User: The target is acyl carrier protein from Methylobacter.

Target sequence: MTPQAEHHLTRDHIFTVMQAQLKKLADSYETIPEEIHWSDSIMTDLGFDSITVVELCCAVEEALQIKELPLNQWLNEQSEKDGERYTIASFVDLVLSANAPH

Starting antibody Fv, numbered sequentially along its heavy (H:) and light (L:) chains: VH: EVQLVESGGGLVQPGGSLRLSCAASGFTFSKRNMNWVRQAPGKGLEWVSYISSSGSSTYYADSVKGRFTISRDNAKNSLYLQMNSLRAEDTAVYYCARFGGNPRNKDGGYHWGQGTLVTVSS VL: DIQLTQSPSSLSASVGDRVTITCQASQDIAIVLNWYQQKPGKAPKLLIYDASTLQTGVPSRFSGSGSGTDFTFTISSLQPEDIATYYCQQLMSVLEITFGGGTKVEIK

Co-folded model of the target and the binder:
């Protein structure tokens, strides 16, 4: 895959899309952090359940025009970690790795 | 206080049509994805349909695909289910439901309406 | 389409008994599984989300465990008010939700 193709899916672009989608979801929850950071856990810091993570994943797929992120694999891998789990950074890495050149 | 109030249920003959409504209040309806779930008398819960907050994405259970249409009017805080070509097995209580979010928040979690009964009988 | 198989379909137990209900998914759903309690004439009530996390206000005698395809719901000491039907729920495949067939719990 050429460098130009990778520029459509950058870490910063994916992060920006995720912030937009998270802010849409967070509007009705009243416990929105003032800032959404790379290190925030979607589940423990932002307080969303796994079904809402699935909804977020679908919203991100639609916004980035990508398909079938391996969400179940990511959820399983994150559930096995000690320490930081389900971080925004790790989800961004999921998006990048799933759309890496083949 | 979050409220979901279903209406439009009733008795209908096989092959007929019915439109269910769900009036939402106590939360920002236009920002939440919504679902219909049904339960036949004495039976289990069956998911029927989903619609995204904008209405751009919809999904249906195989048992209703092609016959039922979910829609929403965000200006009216209302969710709809158009049910066509009704069959006896569609007889159920139909629930409007909001799933997911932050279930630890007072008003941010899961919510179910009280349901509306649809009876499909000759 | 993800099928959830709940076992048993019904059970009868005494007050104070440990009650165990299982839910098996036809595909890997990670931790994307909830448990509901439903009493007659009422809408379902969420007890457990993300396979094992207790909803606020739910008594600690309720618990859930498992991931992937095999999940367990436990009432450590059955109480009279726990007479209900219990359902597992998943939402993993393309925002499609499925429920288990339910487990009716009765007191002997």

Every structure and binding outcome here is computed, not measured. What do H:G100→Y and L:L33→S do?

Expert: They are predicted to impair binding greatly. H:G100 in CDR-H3 grazes target Y29, D49 and T52, while L:L33 in CDR-L1 has no consistent contact. The mutant cannot be placed reliably, so crowding by tyrosine or lost loop support from leucine are only guesses. The starting design remains the incumbent.

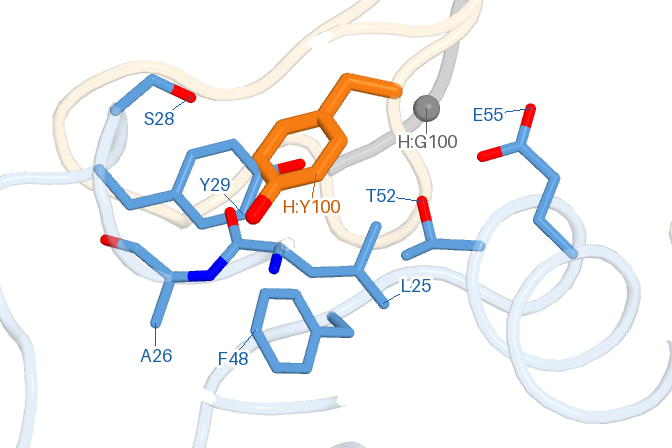
H:G100→Y is overlaid on the earlier pose near target Y29, T52 and E55, with the old residue gray, the new orange and the target blue. These views use one predicted model apiece and draw its polar contacts as dashes; the text goes by what most predictions agree on, which may be fewer bonds.

User: What about H:G100→H with H:N105→S?

Expert: This pair is predicted to impair binding and is dropped. Histidine hydrogen-bonds to target E55, but H:G101 loses its backbone pairing with target D49, and H:N102 its bond to target T31. Serine, also in CDR-H3, keeps only a faint touch on target E30. A large side chain at H:100 may displace the loop.

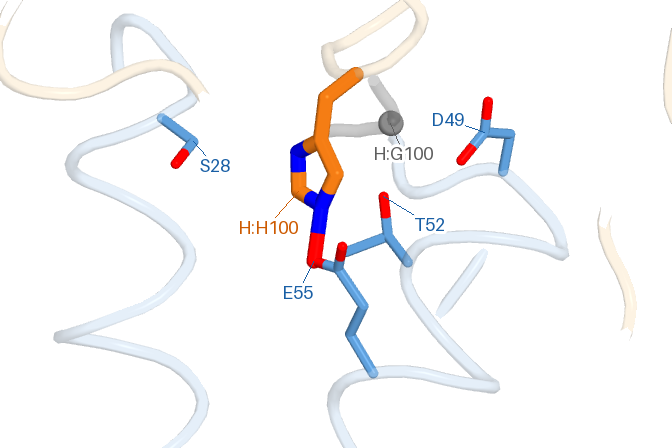
H:G100→H is shown with target S28, D49, T52 and E55.

User: And H:S54→D alone?

Expert: Predicted binding is essentially unchanged, so the incumbent stays. Neither residue at this CDR-H2 position makes lasting contact with the target.

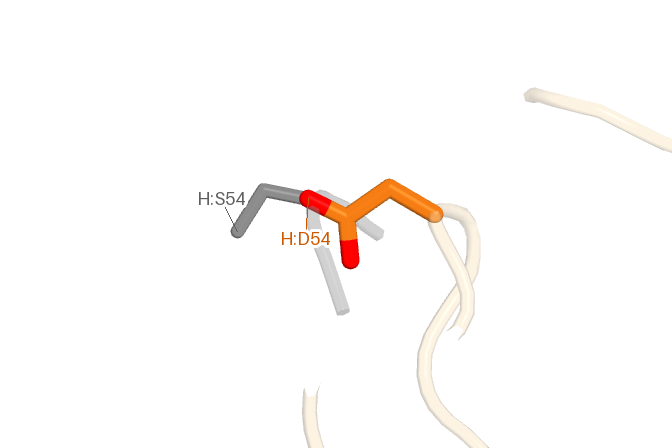
H:S54→D is shown with no target residue close enough to draw.

User: How do L:D28→N and L:V32→M fare?

Expert: These CDR-L1 mutations are predicted to impair binding severely and are discarded. L:D28 hydrogen-bonds to target N76, and L:V32 nestles against target S50, I51 and V54. Methionine may be too long for that spot, but the mutant has no dependable pose to confirm it.

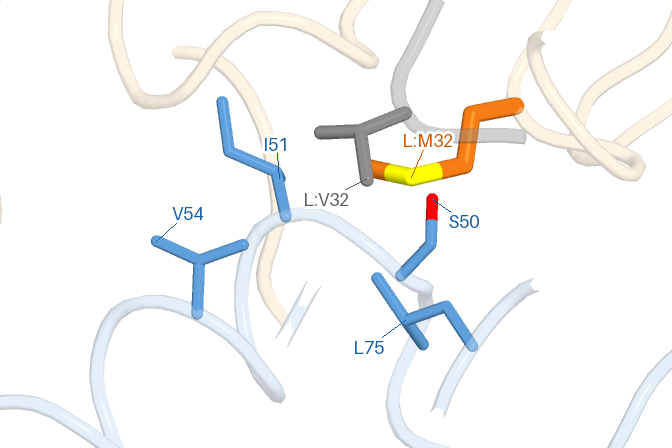
L:V32→M is shown with target S50, I51, V54 and L75.

User: What about L:D28→L with L:Q89→M?

Expert: The mutant is predicted to impair binding, so the incumbent holds. Leucine touches target N76 but cannot replace aspartate's hydrogen bond, although the L:A30 backbone gains one there. Contacts with target T31, V54 and L71 are also lost. Position L:89 in CDR-L3 has no stable contact either way, so any effect is probably indirect.

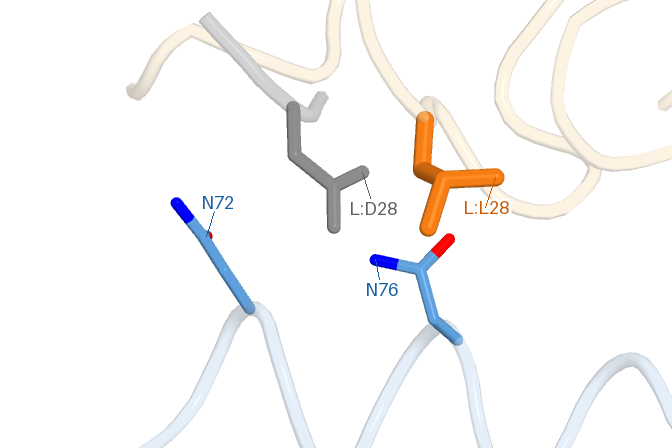
L:D28→L is shown beside target N72 and N76.

User: What happens with L:I31→F and L:V94→R?

Expert: Together they are predicted to improve binding, making this the incumbent. In CDR-L1, isoleucine meets only target S50, whereas the broader phenylalanine also covers M43, L75, S79 and Y86, a partly hydrophobic patch. In CDR-L3, arginine replaces an unengaged valine, forming salt bridges with target E61 and E68, touching C58 and bonding to the L69 backbone. Either mutation could supply the gain.

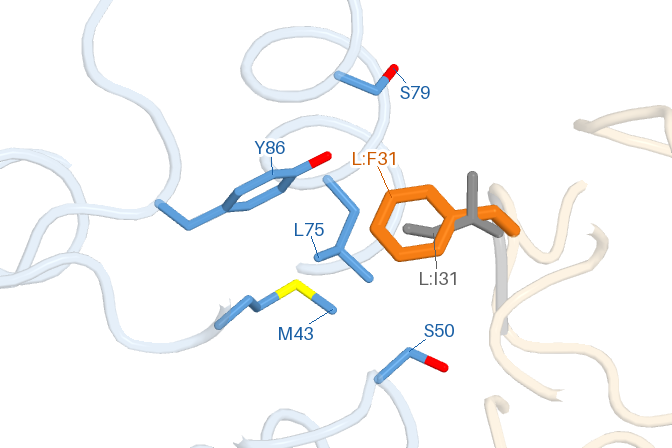
L:I31→F is shown among target M43, S50, L75, S79 and Y86.

User: And L:M92→S on that background?

Expert: It is predicted to improve binding and is kept. Methionine in CDR-L3 lies against target L71, N72 and L75, while serine just skims V54. L:A30 now reaches target N72 and L:L91 reaches target V54, though L:R94 lets go of target C58, E61 and L69. The smaller residue may let its neighbours settle closer.

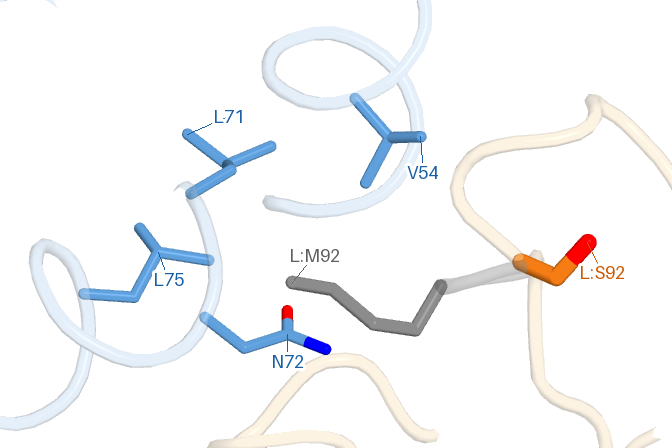
L:M92→S is shown with target V54, L71, N72 and L75.

User: What do H:K31→E and H:N33→R do?

Expert: This CDR-H1 pair is predicted to impair binding and is not retained. H:31 trades its salt bridge with target D27 for simple contact with K24. Arginine rests against target E55 without asparagine's hydrogen bond, and no salt bridge appears despite the opposite charges. Losing these polar interactions plausibly contributes.

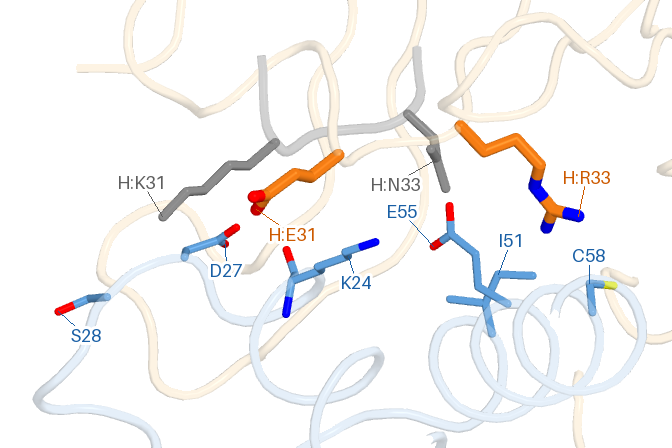
H:K31→E and H:N33→R are shown with target K24, D27 and E55.

User: How about H:G101→N with L:I29→Y?

Expert: They are predicted to impair binding sharply, leaving the incumbent in place. The H:G101 backbone bonds to target D49 and T52. Asparagine keeps a bond to D49 but loses both the backbone-to-backbone pairing and the T52 bond. In CDR-L1, tyrosine leans more fully on target N72, while L:D28 and L:A30 lose their hold there. Either loop could be responsible.

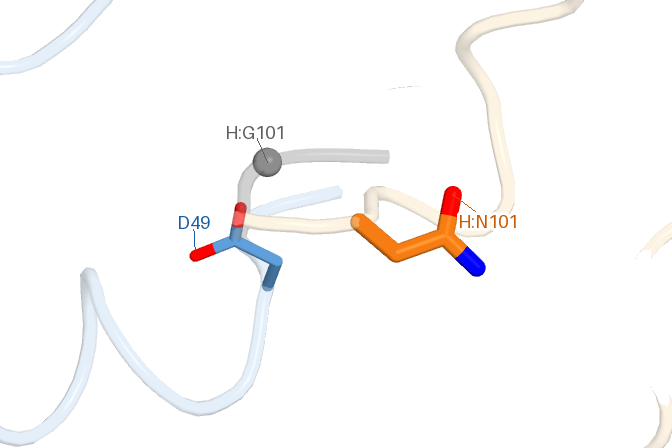
H:G101→N is shown at target D49, with the old binder overlaid on the new pose.

User: And H:G101→N with L:A30→G instead?

Expert: This mutant is also predicted to impair binding greatly and is dropped. Here asparagine preserves the pairing with target D49 but again loses T52. Removing the L:A30 methyl group gives up close contact with target N72 and L75. The shared H:G101→N is suspect, though neither mutant isolates it.

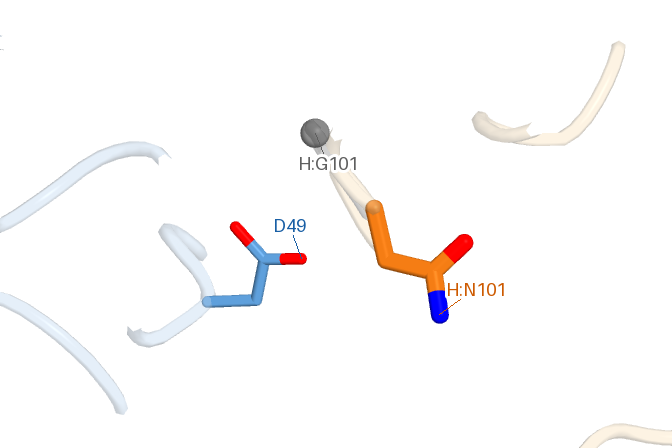
H:G101→N appears beside target D49, with the old binder superimposed on this mutant's pose.

User: What does H:S57→V do?

Expert: It is predicted to impair binding, so serine stays. Both side chains at this CDR-H2 position only brush target E62, and the contacts do not explain the difference.

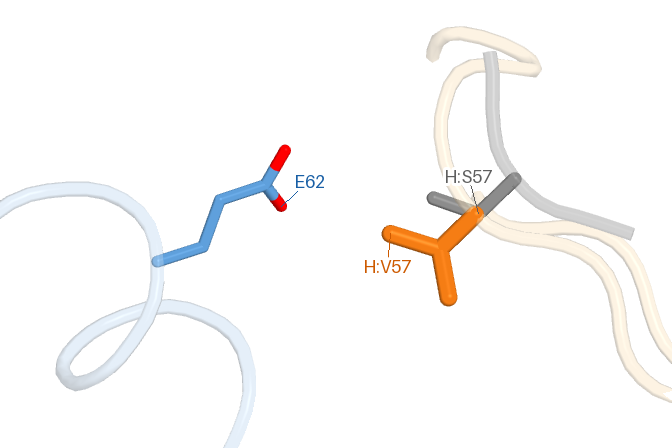
H:S57→V is shown near target E62.

User: What about L:D50→R with L:Q89→Y?

Expert: The pair is predicted to impair binding severely and is rejected. Despite sitting near the like-charged target D49, L:D50 in CDR-L2 hydrogen-bonds to the backbone and side chain of target S50. Arginine offers a complementary charge but cannot accept hydrogen bonds as aspartate does. L:Q89 has only marginal contact with target I51, and tyrosine might crowd that position. Without a reliable mutant pose, both explanations are tentative.

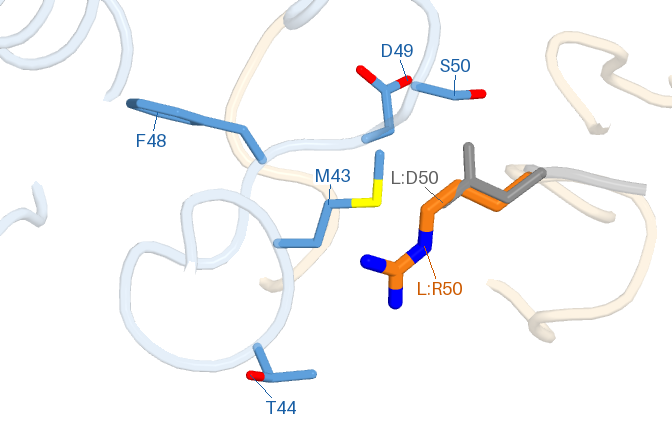
L:D50→R is shown with target M43, D49 and S50.

User: How do H:K31→N and H:G108→L fare?

Expert: They leave predicted binding about level, and the incumbent stands. Asparagine gives up the salt bridge to target D27 but touches K24 and hydrogen-bonds to its backbone. In CDR-H3, leucine contacts target T31, where glycine only grazes Y29. Gains and losses may cancel.

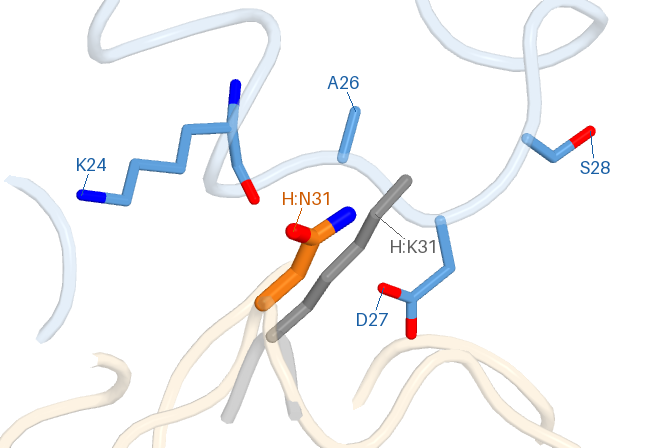
H:K31→N is shown with target K24, A26, D27 and S28.

User: And H:K31→N with H:S54→D?

Expert: This combination is predicted to improve binding and becomes the incumbent. Asparagine again exchanges target D27 for the K24 backbone, while H:D54 still has no persistent contact. Both mutations appear in earlier neutral mutants, so neither earns sole credit, and the contacts leave their joint benefit unexplained.

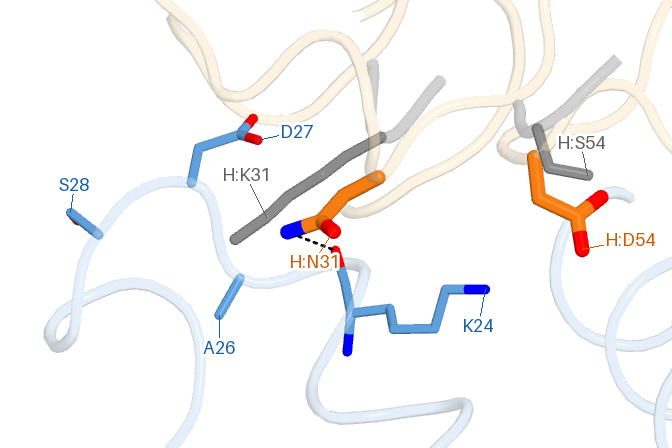
H:K31→N and H:S54→D are shown with target K24, A26, D27 and S28.

User: What happens with H:G101→F and L:Y49→N?

Expert: They are predicted to impair binding, and neither is kept. Phenylalanine touches target D49 but loses glycine's backbone bonds to D49 and T52. Replacing the framework residue L:Y49 removes a ring lying against target D49, and H:P103 loses its contact there too. A looser grip around that aspartate is the likely cost.

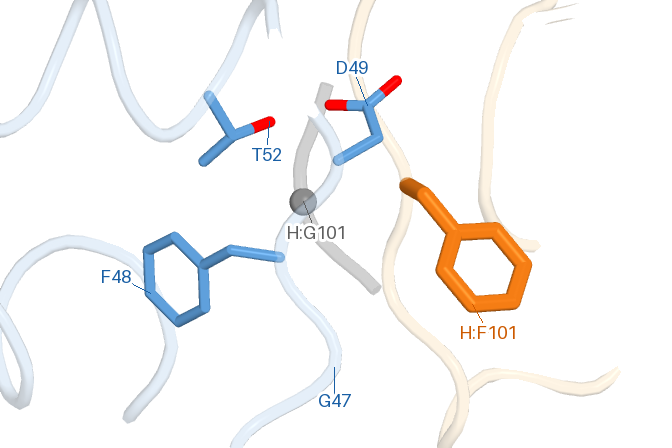
H:G101→F is shown with target G47, F48, D49 and T52.

User: Which design is best overall, and what does this target want?

Expert: The incumbent carrying H:K31→N, H:S54→D, L:I31→F, L:M92→S and L:V94→R is predicted to improve binding greatly over the start, with a confidently modelled interface.

Its sequence: VH: EVQLVESGGGLVQPGGSLRLSCAASGFTFSNRNMNWVRQAPGKGLEWVSYISSDGSSTYYADSVKGRFTISRDNAKNSLYLQMNSLRAEDTAVYYCARFGGNPRNKDGGYHWGQGTLVTVSS VL: DIQLTQSPSSLSASVGDRVTITCQASQDIAFVLNWYQQKPGKAPKLLIYDASTLQTGVPSRFSGSGSGTDFTFTISSLQPEDIATYYCQQLSSRLEITFGGGTKVEIK

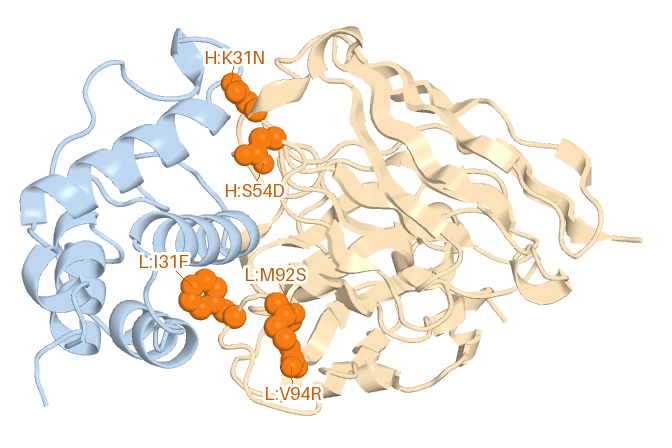
The final complex shows the target in pale blue and the binder in pale orange, with side chains that differ from the start as orange spheres.

The predictions favor a close fit around target D49 through T52. Glycine at H:101 supplies backbone hydrogen bonds, H:P103 and the rings of H:Y110 and L:Y49 surround target D49, and the L:D50 carboxylate holds target S50. Aliphatic L:V32 and L:L91 cover target I51 and V54.

Nearby, they favor an aromatic ring at L:31 against target M43, L75 and Y86, with small side chains at L:A30 and L:S92. L:R94 arrives with that ring but is not among the final interface's main contacts. Short polar side chains complete the fit: L:D28 bonds to target N76, H:N33 to target E55, and H:N31, favored alongside H:D54, to the target K24 backbone.

The predictions disfavor valine at H:57. From paired mutations only, they also argue against replacing glycine at H:100 or H:101, lengthening L:V32, removing the L:D28 carboxylate, or placing arginine at H:33 or L:50 simply because an acidic target residue is close.